# An antibody Fv against the PRC barrel of RimM

Our target is the PRC barrel domain of ribosome maturation factor RimM from Stutzerimonas stutzeri: DGEYYWYQLQGLKVLNQAGQLLGQVDHLLETGANDVLVVKPCAGSLDDRERLLPYTDHCVLKVDLDSGEMQVDWDADF

We start from this Fv: VH: QVQLVQSGAEVKKPGASVKVSCKGSGYTKGFGIYHWVRQAPGQRLEWIGEIMDYNGGTKYNQKFKGRVTLTVDISASTAYMELSSLRSEDTAVYYCARFSVDVETKEPKLIWGQGTLVTVSS VL: DVVMTQSPLSLPVTPGEPASISCRSSQSLLSSLGRNGLNWYLQKPGQSPQLLIYGASKRASGVPDRFSGSGSGTDFTLKISRVEAEDVGVYYCMQALKDQHTFGQGTKVEIK

Every structure here, and every gain, loss or tie in binding, is a computational estimate rather than a measurement.

## The heavy-chain loops and the target's hydrophobic surface

Our first step is H:K106G + L:G55R, and predicted affinity turns out lower. H: and L: mark the binder's heavy and light chains, each numbered sequentially, and target residues have no prefix.

H:K106, in CDR-H3, lays its long side chain against L29, V38 and L52 and forms a salt bridge with E50. Glycine gives up nearly all of that. In CDR-L2, the new L:R55 pairs with E30 and D35, but apparently this cannot make up for the loss. The starting design remains the current lead.

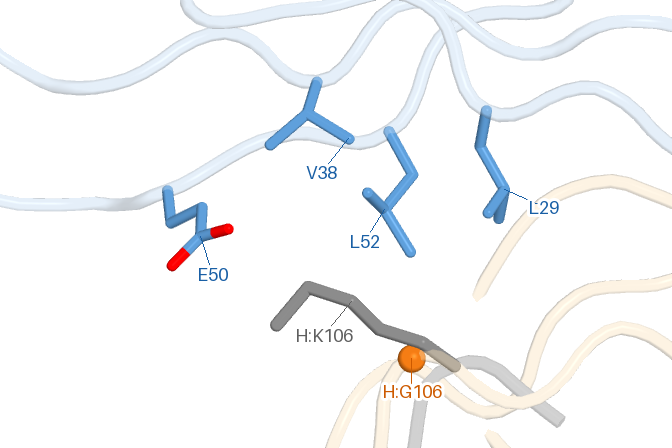
H:K106G beside target L29, V38, E50 and L52, with the old side chain in gray, the new in orange and target residues in blue. The close-ups each come from a single predicted structure, whose polar contacts are dashed; the discussion ignores those that don't recur across predictions.

Next we change the binder by H:F31R + H:F99Y, and what follows is weaker predicted binding. H:F31, in CDR-H1, rests against V36, P54 and W74, a nonpolar surface with little to offer arginine, which only grazes F78. In CDR-H3, H:Y99 gains a hydrogen bond to T31 but loses the phenylalanine's contact with N34 and V36. Either mutation could be responsible, and we keep neither.

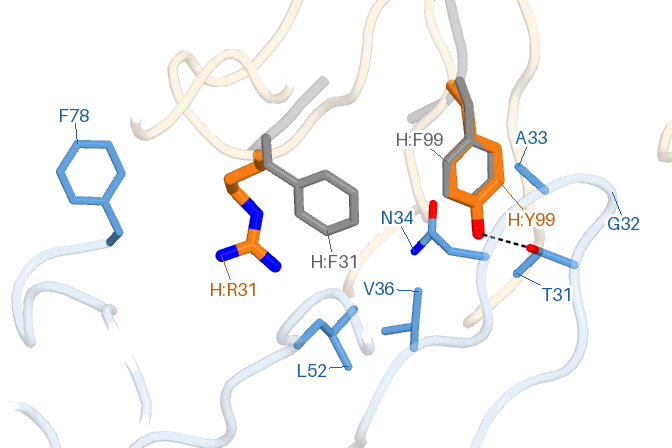
H:F31R + H:F99Y with target T31 through N34, V36, L52 and F78.

With H:Y54L in place, modelled binding stays about level. In CDR-H2, leucine still lies against W74 and F78, although the tyrosine's contact with D73 and its hydrogen bond to the D75 backbone are gone. Nearby contacts shift, with H:M52 now reaching W74, which may compensate. The current lead keeps its tyrosine.

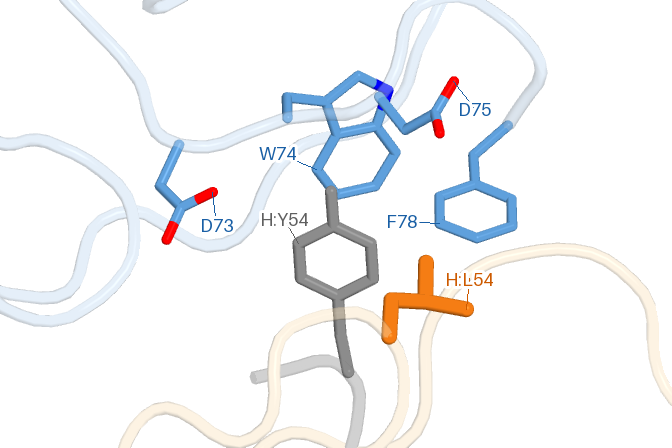
H:Y54L beside target D73, W74, D75 and F78.

Once H:F99D + H:K106Y is in the sequence, affinity is expected to be higher. H:D99 trades the ring's packing for hydrogen bonds to T31 and the A33 backbone. H:Y106 covers L29, V38 and L52, as lysine does, and replaces the salt bridge to E50 with a hydrogen bond. A ring with a polar tip plausibly suits a greasy patch with an acidic edge, but we cannot divide the credit. Both mutations enter the current lead.

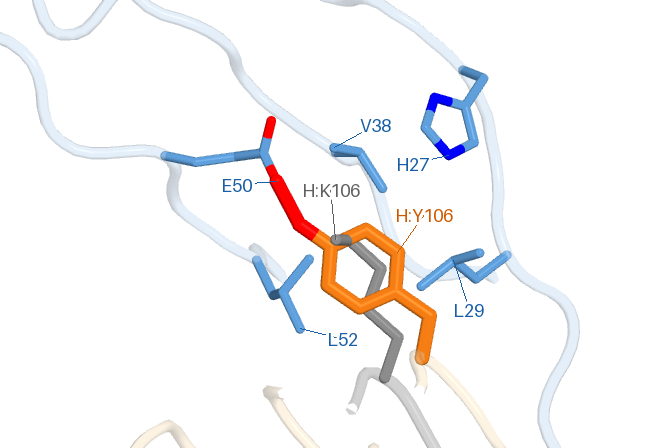
H:K106Y among target H27, L29, V38, E50 and L52.

## Around the target's E30 to D35 loop

Computed affinity following H:G30W + H:D99I turns out lower. In CDR-H1, tryptophan only skims F78, just as glycine does, so its bulk buys no real contact. H:I99 leans on T31 and A33, without the aspartate's hydrogen bonds. A branched, nonpolar side chain may fit this loop poorly, although the tryptophan could also be at fault. We leave both behind.

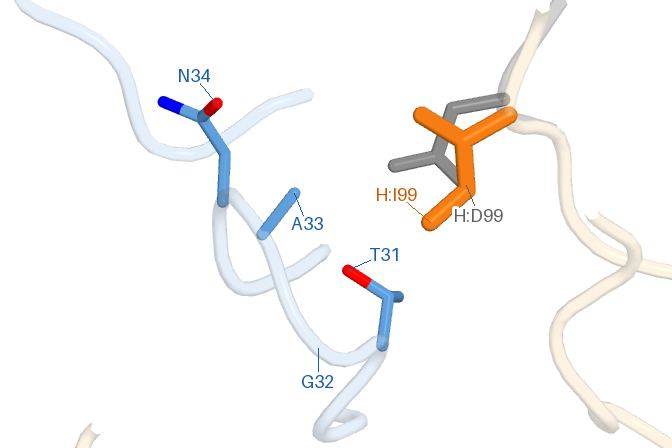
H:D99I facing target T31, G32, A33 and N34.

Now we change the light chain by L:R35Y, and the prediction is impaired binding. This CDR-L1 arginine forms salt bridges with E30 and D35. Tyrosine still touches those residues, adds contact with L28 and hydrogen-bonds to D35, but it has no charge. The likely lesson is that this acidic spot prefers a positive partner, and arginine stays.

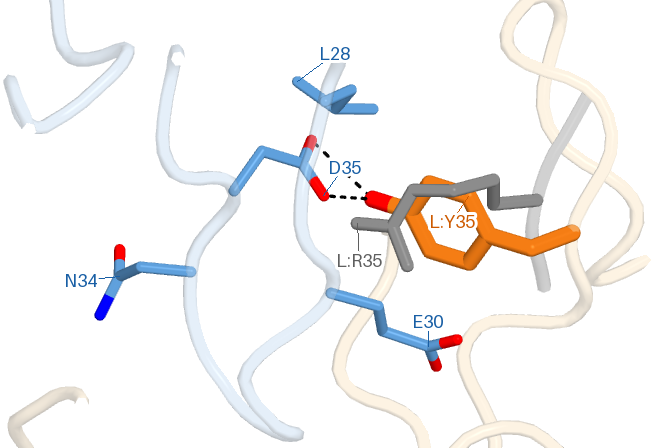
L:R35Y with target L28, E30, N34 and D35.

With L:L33Y in place, predicted binding falls. The leucine, also in CDR-L1, nestles among W6, L28, D35 and Y55. Tyrosine retains these neighbours, reaches Y5 and hydrogen-bonds to D35, while elsewhere H:D99 loses its bond to T31. Locally this looks like a gain, so the contacts do not readily explain the result. We keep leucine.

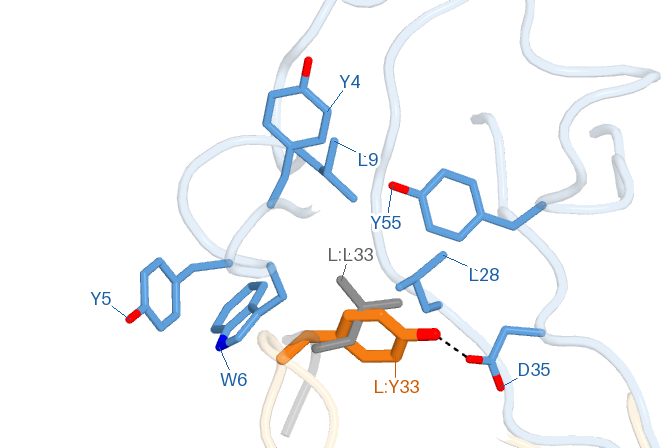
L:L33Y among target Y5, W6, L28, D35 and Y55.

## The rim, near F78 and Y4

Once H:G30N + H:K59M is in the sequence, we expect lower affinity. Neither position is much engaged before or after. H:N30 brushes L52 and F78, and H:M59, in CDR-H2, is as marginal to H58 as the lysine is. However, H:Y54 loses its hold on D73 and D75 and meets C59 instead. The cost may therefore be indirect, and the current lead stands.

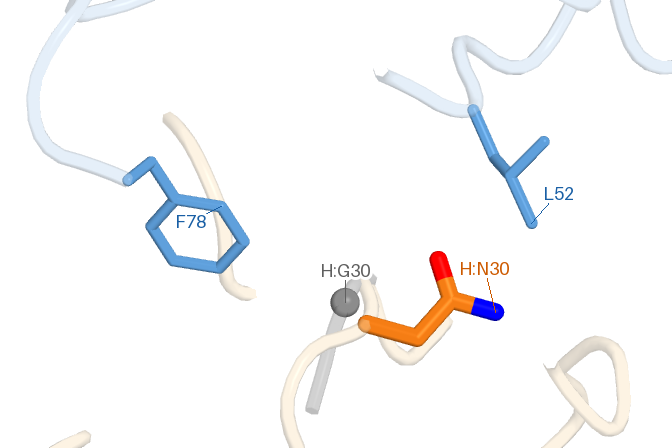
H:G30N near target L52 and F78.

Modelled affinity following L:S32N turns out essentially unchanged. In CDR-L1, serine hydrogen-bonds to the Y4 backbone, whereas asparagine rests against Y5. One modest interaction seems to stand in for another, and we carry on with serine.

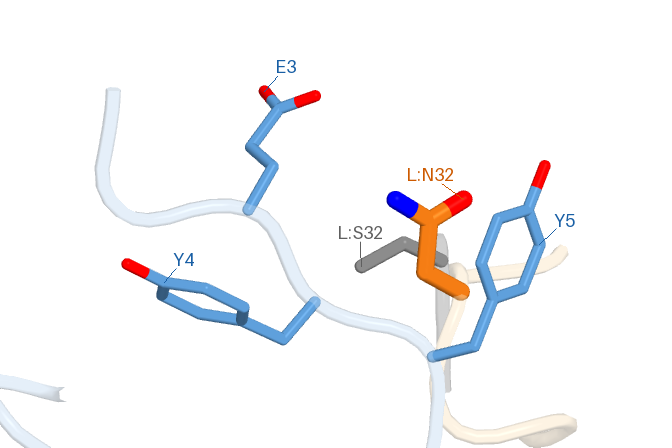
L:S32N beside target E3, Y4 and Y5.

## The turn at G32 and the strand at L52

The next step changes the binder by L:N39D, and what follows is a predicted loss of binding. This CDR-L1 asparagine hydrogen-bonds to the backbone of G32. Aspartate has nearly the same shape and still touches G32, but the bond disappears, as does the one from H:D99 to T31. An amide can donate a hydrogen bond and a carboxylate cannot, which probably matters here. Asparagine stays.

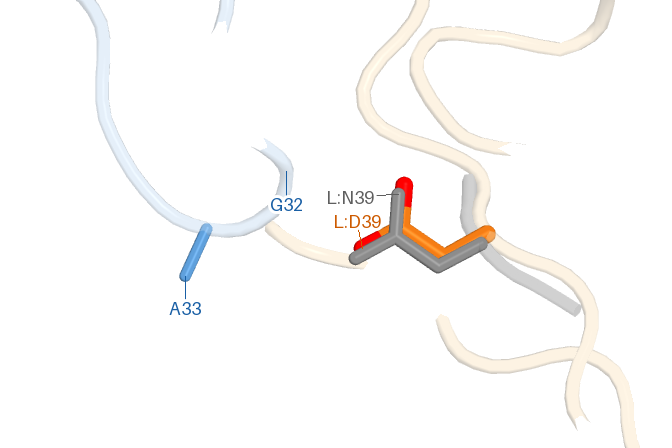
L:N39D next to target G32 and A33.

With H:D99Y in place, computed binding falls. Tyrosine spreads over T31, G32 and A33 and bonds to the G32 backbone, replacing the aspartate's bonds to T31 and A33. This time heavy position 99 changes alone, so we can assign the effect to it. Despite the added contact, a large ring seems unwelcome against this turn, and the mutation is dropped.

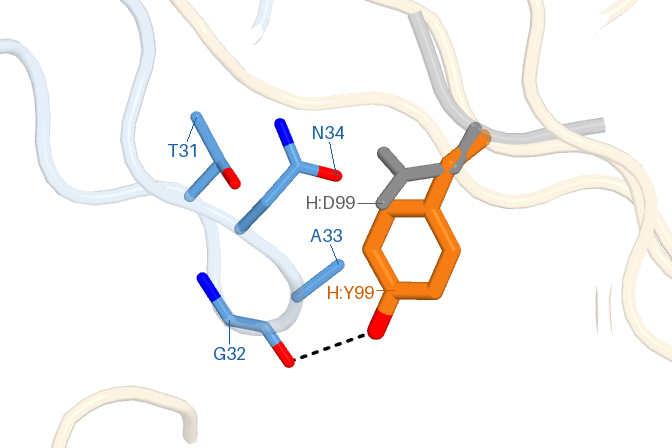
H:D99Y against target T31, G32, A33 and N34.

Once H:V103A is in the sequence, predicted affinity is about the same. Valine and alanine alike make only glancing contact with L52, so trimming this CDR-H3 side chain presumably removes little that the interface uses. The current lead retains valine.

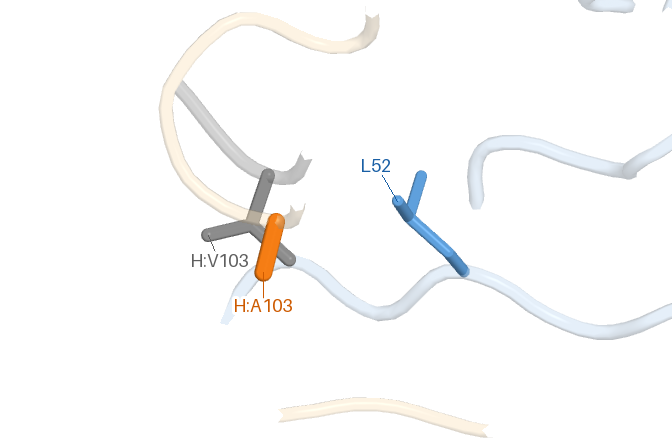
H:V103A near target L52.

Predicted affinity following H:D99S turns out higher. Serine gives up the hydrogen bonds to T31 and the A33 backbone and scarcely reaches A33, while L:R35 gains a bond to the L28 backbone.

Why might less contact help? Aspartate is costly to strip of water, and this target loop already carries the acidic E30 and D35. A small, neutral residue may avoid both that cost and the crowding we suspect with isoleucine and tyrosine. H:S99 joins H:Y106 in the current lead.

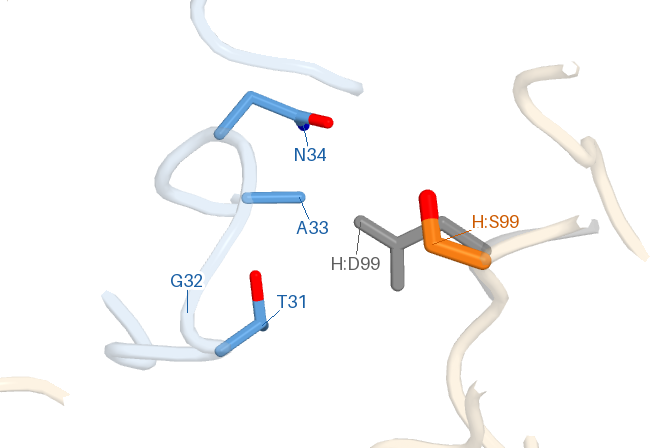
H:D99S facing target T31, G32, A33 and N34.

## The surface from N34 to P54 and H58

We now change the binder by H:G57Q + H:V101L, and modelled binding weakens. In CDR-H2, glutamine turns a faint contact with H58 into packing and a hydrogen bond. In CDR-H3, leucine keeps the valine's contacts with V36 and L52 and adds T31.

But look at the neighbours. H:N55 loses its hydrogen bonds to D73 and the H58 backbone, and H:Y54 slips off D73. The new contacts may come at the expense of better ones, and neither mutation goes forward.

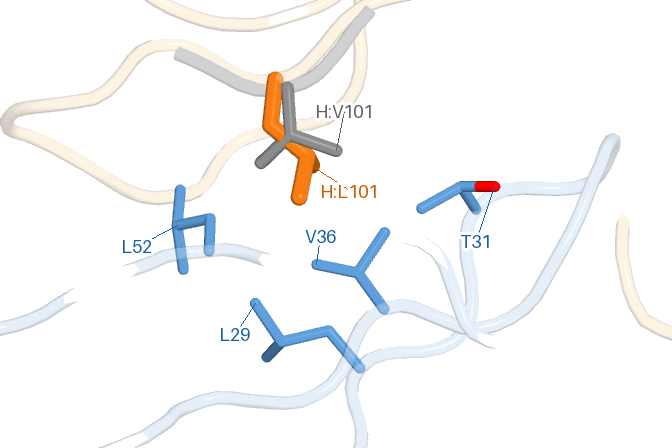
H:V101L among target L29, T31, V36 and L52.

With H:I33F in place, predicted binding rises. In CDR-H1, isoleucine touches only N34, while phenylalanine extends to P54 and T56 as well. Around it, H:E50 and H:K59 gain hydrogen bonds to N34 and H:F31 reaches F78, although H:Y54 loses contact with D73 and L:L33 with D35. The ring appears to fill space that isoleucine leaves open, and it enters the current lead.

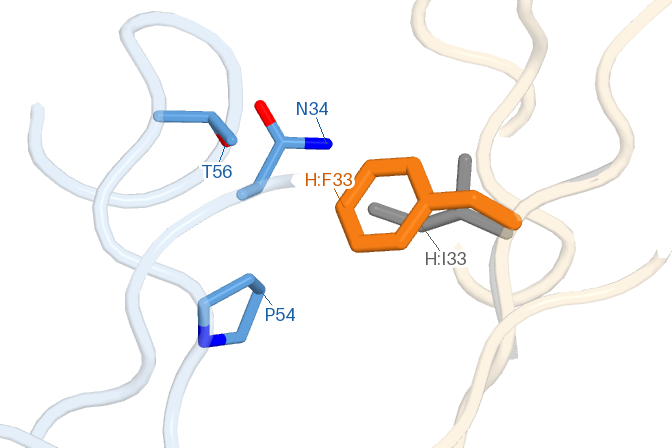
H:I33F with target N34, P54 and T56.

Once H:F33S is in the sequence, affinity is expected to be lower. Serine makes no lasting contact with the target, so the packing against N34, P54 and T56 vanishes. Farther away, L:R35 loses its salt bridge to E30. Among the residues we have seen at heavy position 33, the broad nonpolar ring seems to serve best, and we keep it.

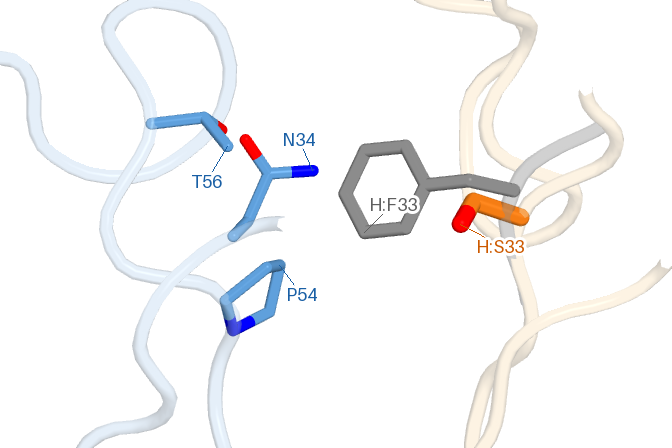
H:F33S with target N34, P54 and T56.

## The interface as a whole

The best design overall carries H:I33F + H:F99S + H:K106Y. It is predicted to bind far better than the starting Fv, and its interface is modelled with confidence.

Here is its sequence: VH: QVQLVQSGAEVKKPGASVKVSCKGSGYTKGFGFYHWVRQAPGQRLEWIGEIMDYNGGTKYNQKFKGRVTLTVDISASTAYMELSSLRSEDTAVYYCARSSVDVETYEPKLIWGQGTLVTVSS VL: DVVMTQSPLSLPVTPGEPASISCRSSQSLLSSLGRNGLNWYLQKPGQSPQLLIYGASKRASGVPDRFSGSGSGTDFTLKISRVEAEDVGVYYCMQALKDQHTFGQGTKVEIK

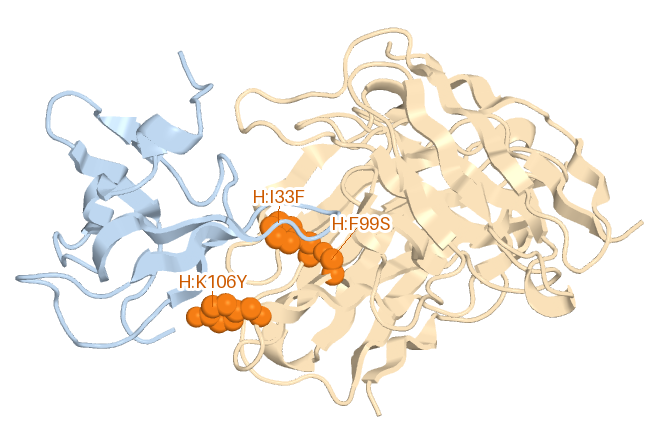
The whole final complex, with the target in pale blue, the binder in pale orange and the side chains that differ from the start as orange spheres.

So what does this target want? On the heavy chain, the predictions favor aromatic rings over its nonpolar patches. H:F33 spans N34, P54 and T56, and H:F31 sits among V36, P54, W74 and their neighbours. H:Y106 covers L29, V38 and L52 while bonding to E50. The evidence is cleanest for H:F33, since the other positions change only in paired mutations. At heavy position 99, facing the G32 turn, the predictions favor a small, uncharged side chain such as serine.

On the light chain, they favor the positive charge of L:R35 beside E30 and D35, the amide of L:N39 at the G32 backbone, and leucine over tyrosine at position 33. There is some freedom elsewhere, since H:Y54L, H:V103A and L:S32N each leave predicted binding about level.

The predictions argue against bulk or negative charge at heavy position 99, against stripping away the side chains that cover the hydrophobic patches, and against disturbing the hydrogen bonds of H:N55. On this target, an added contact has to be weighed against what its neighbours lose.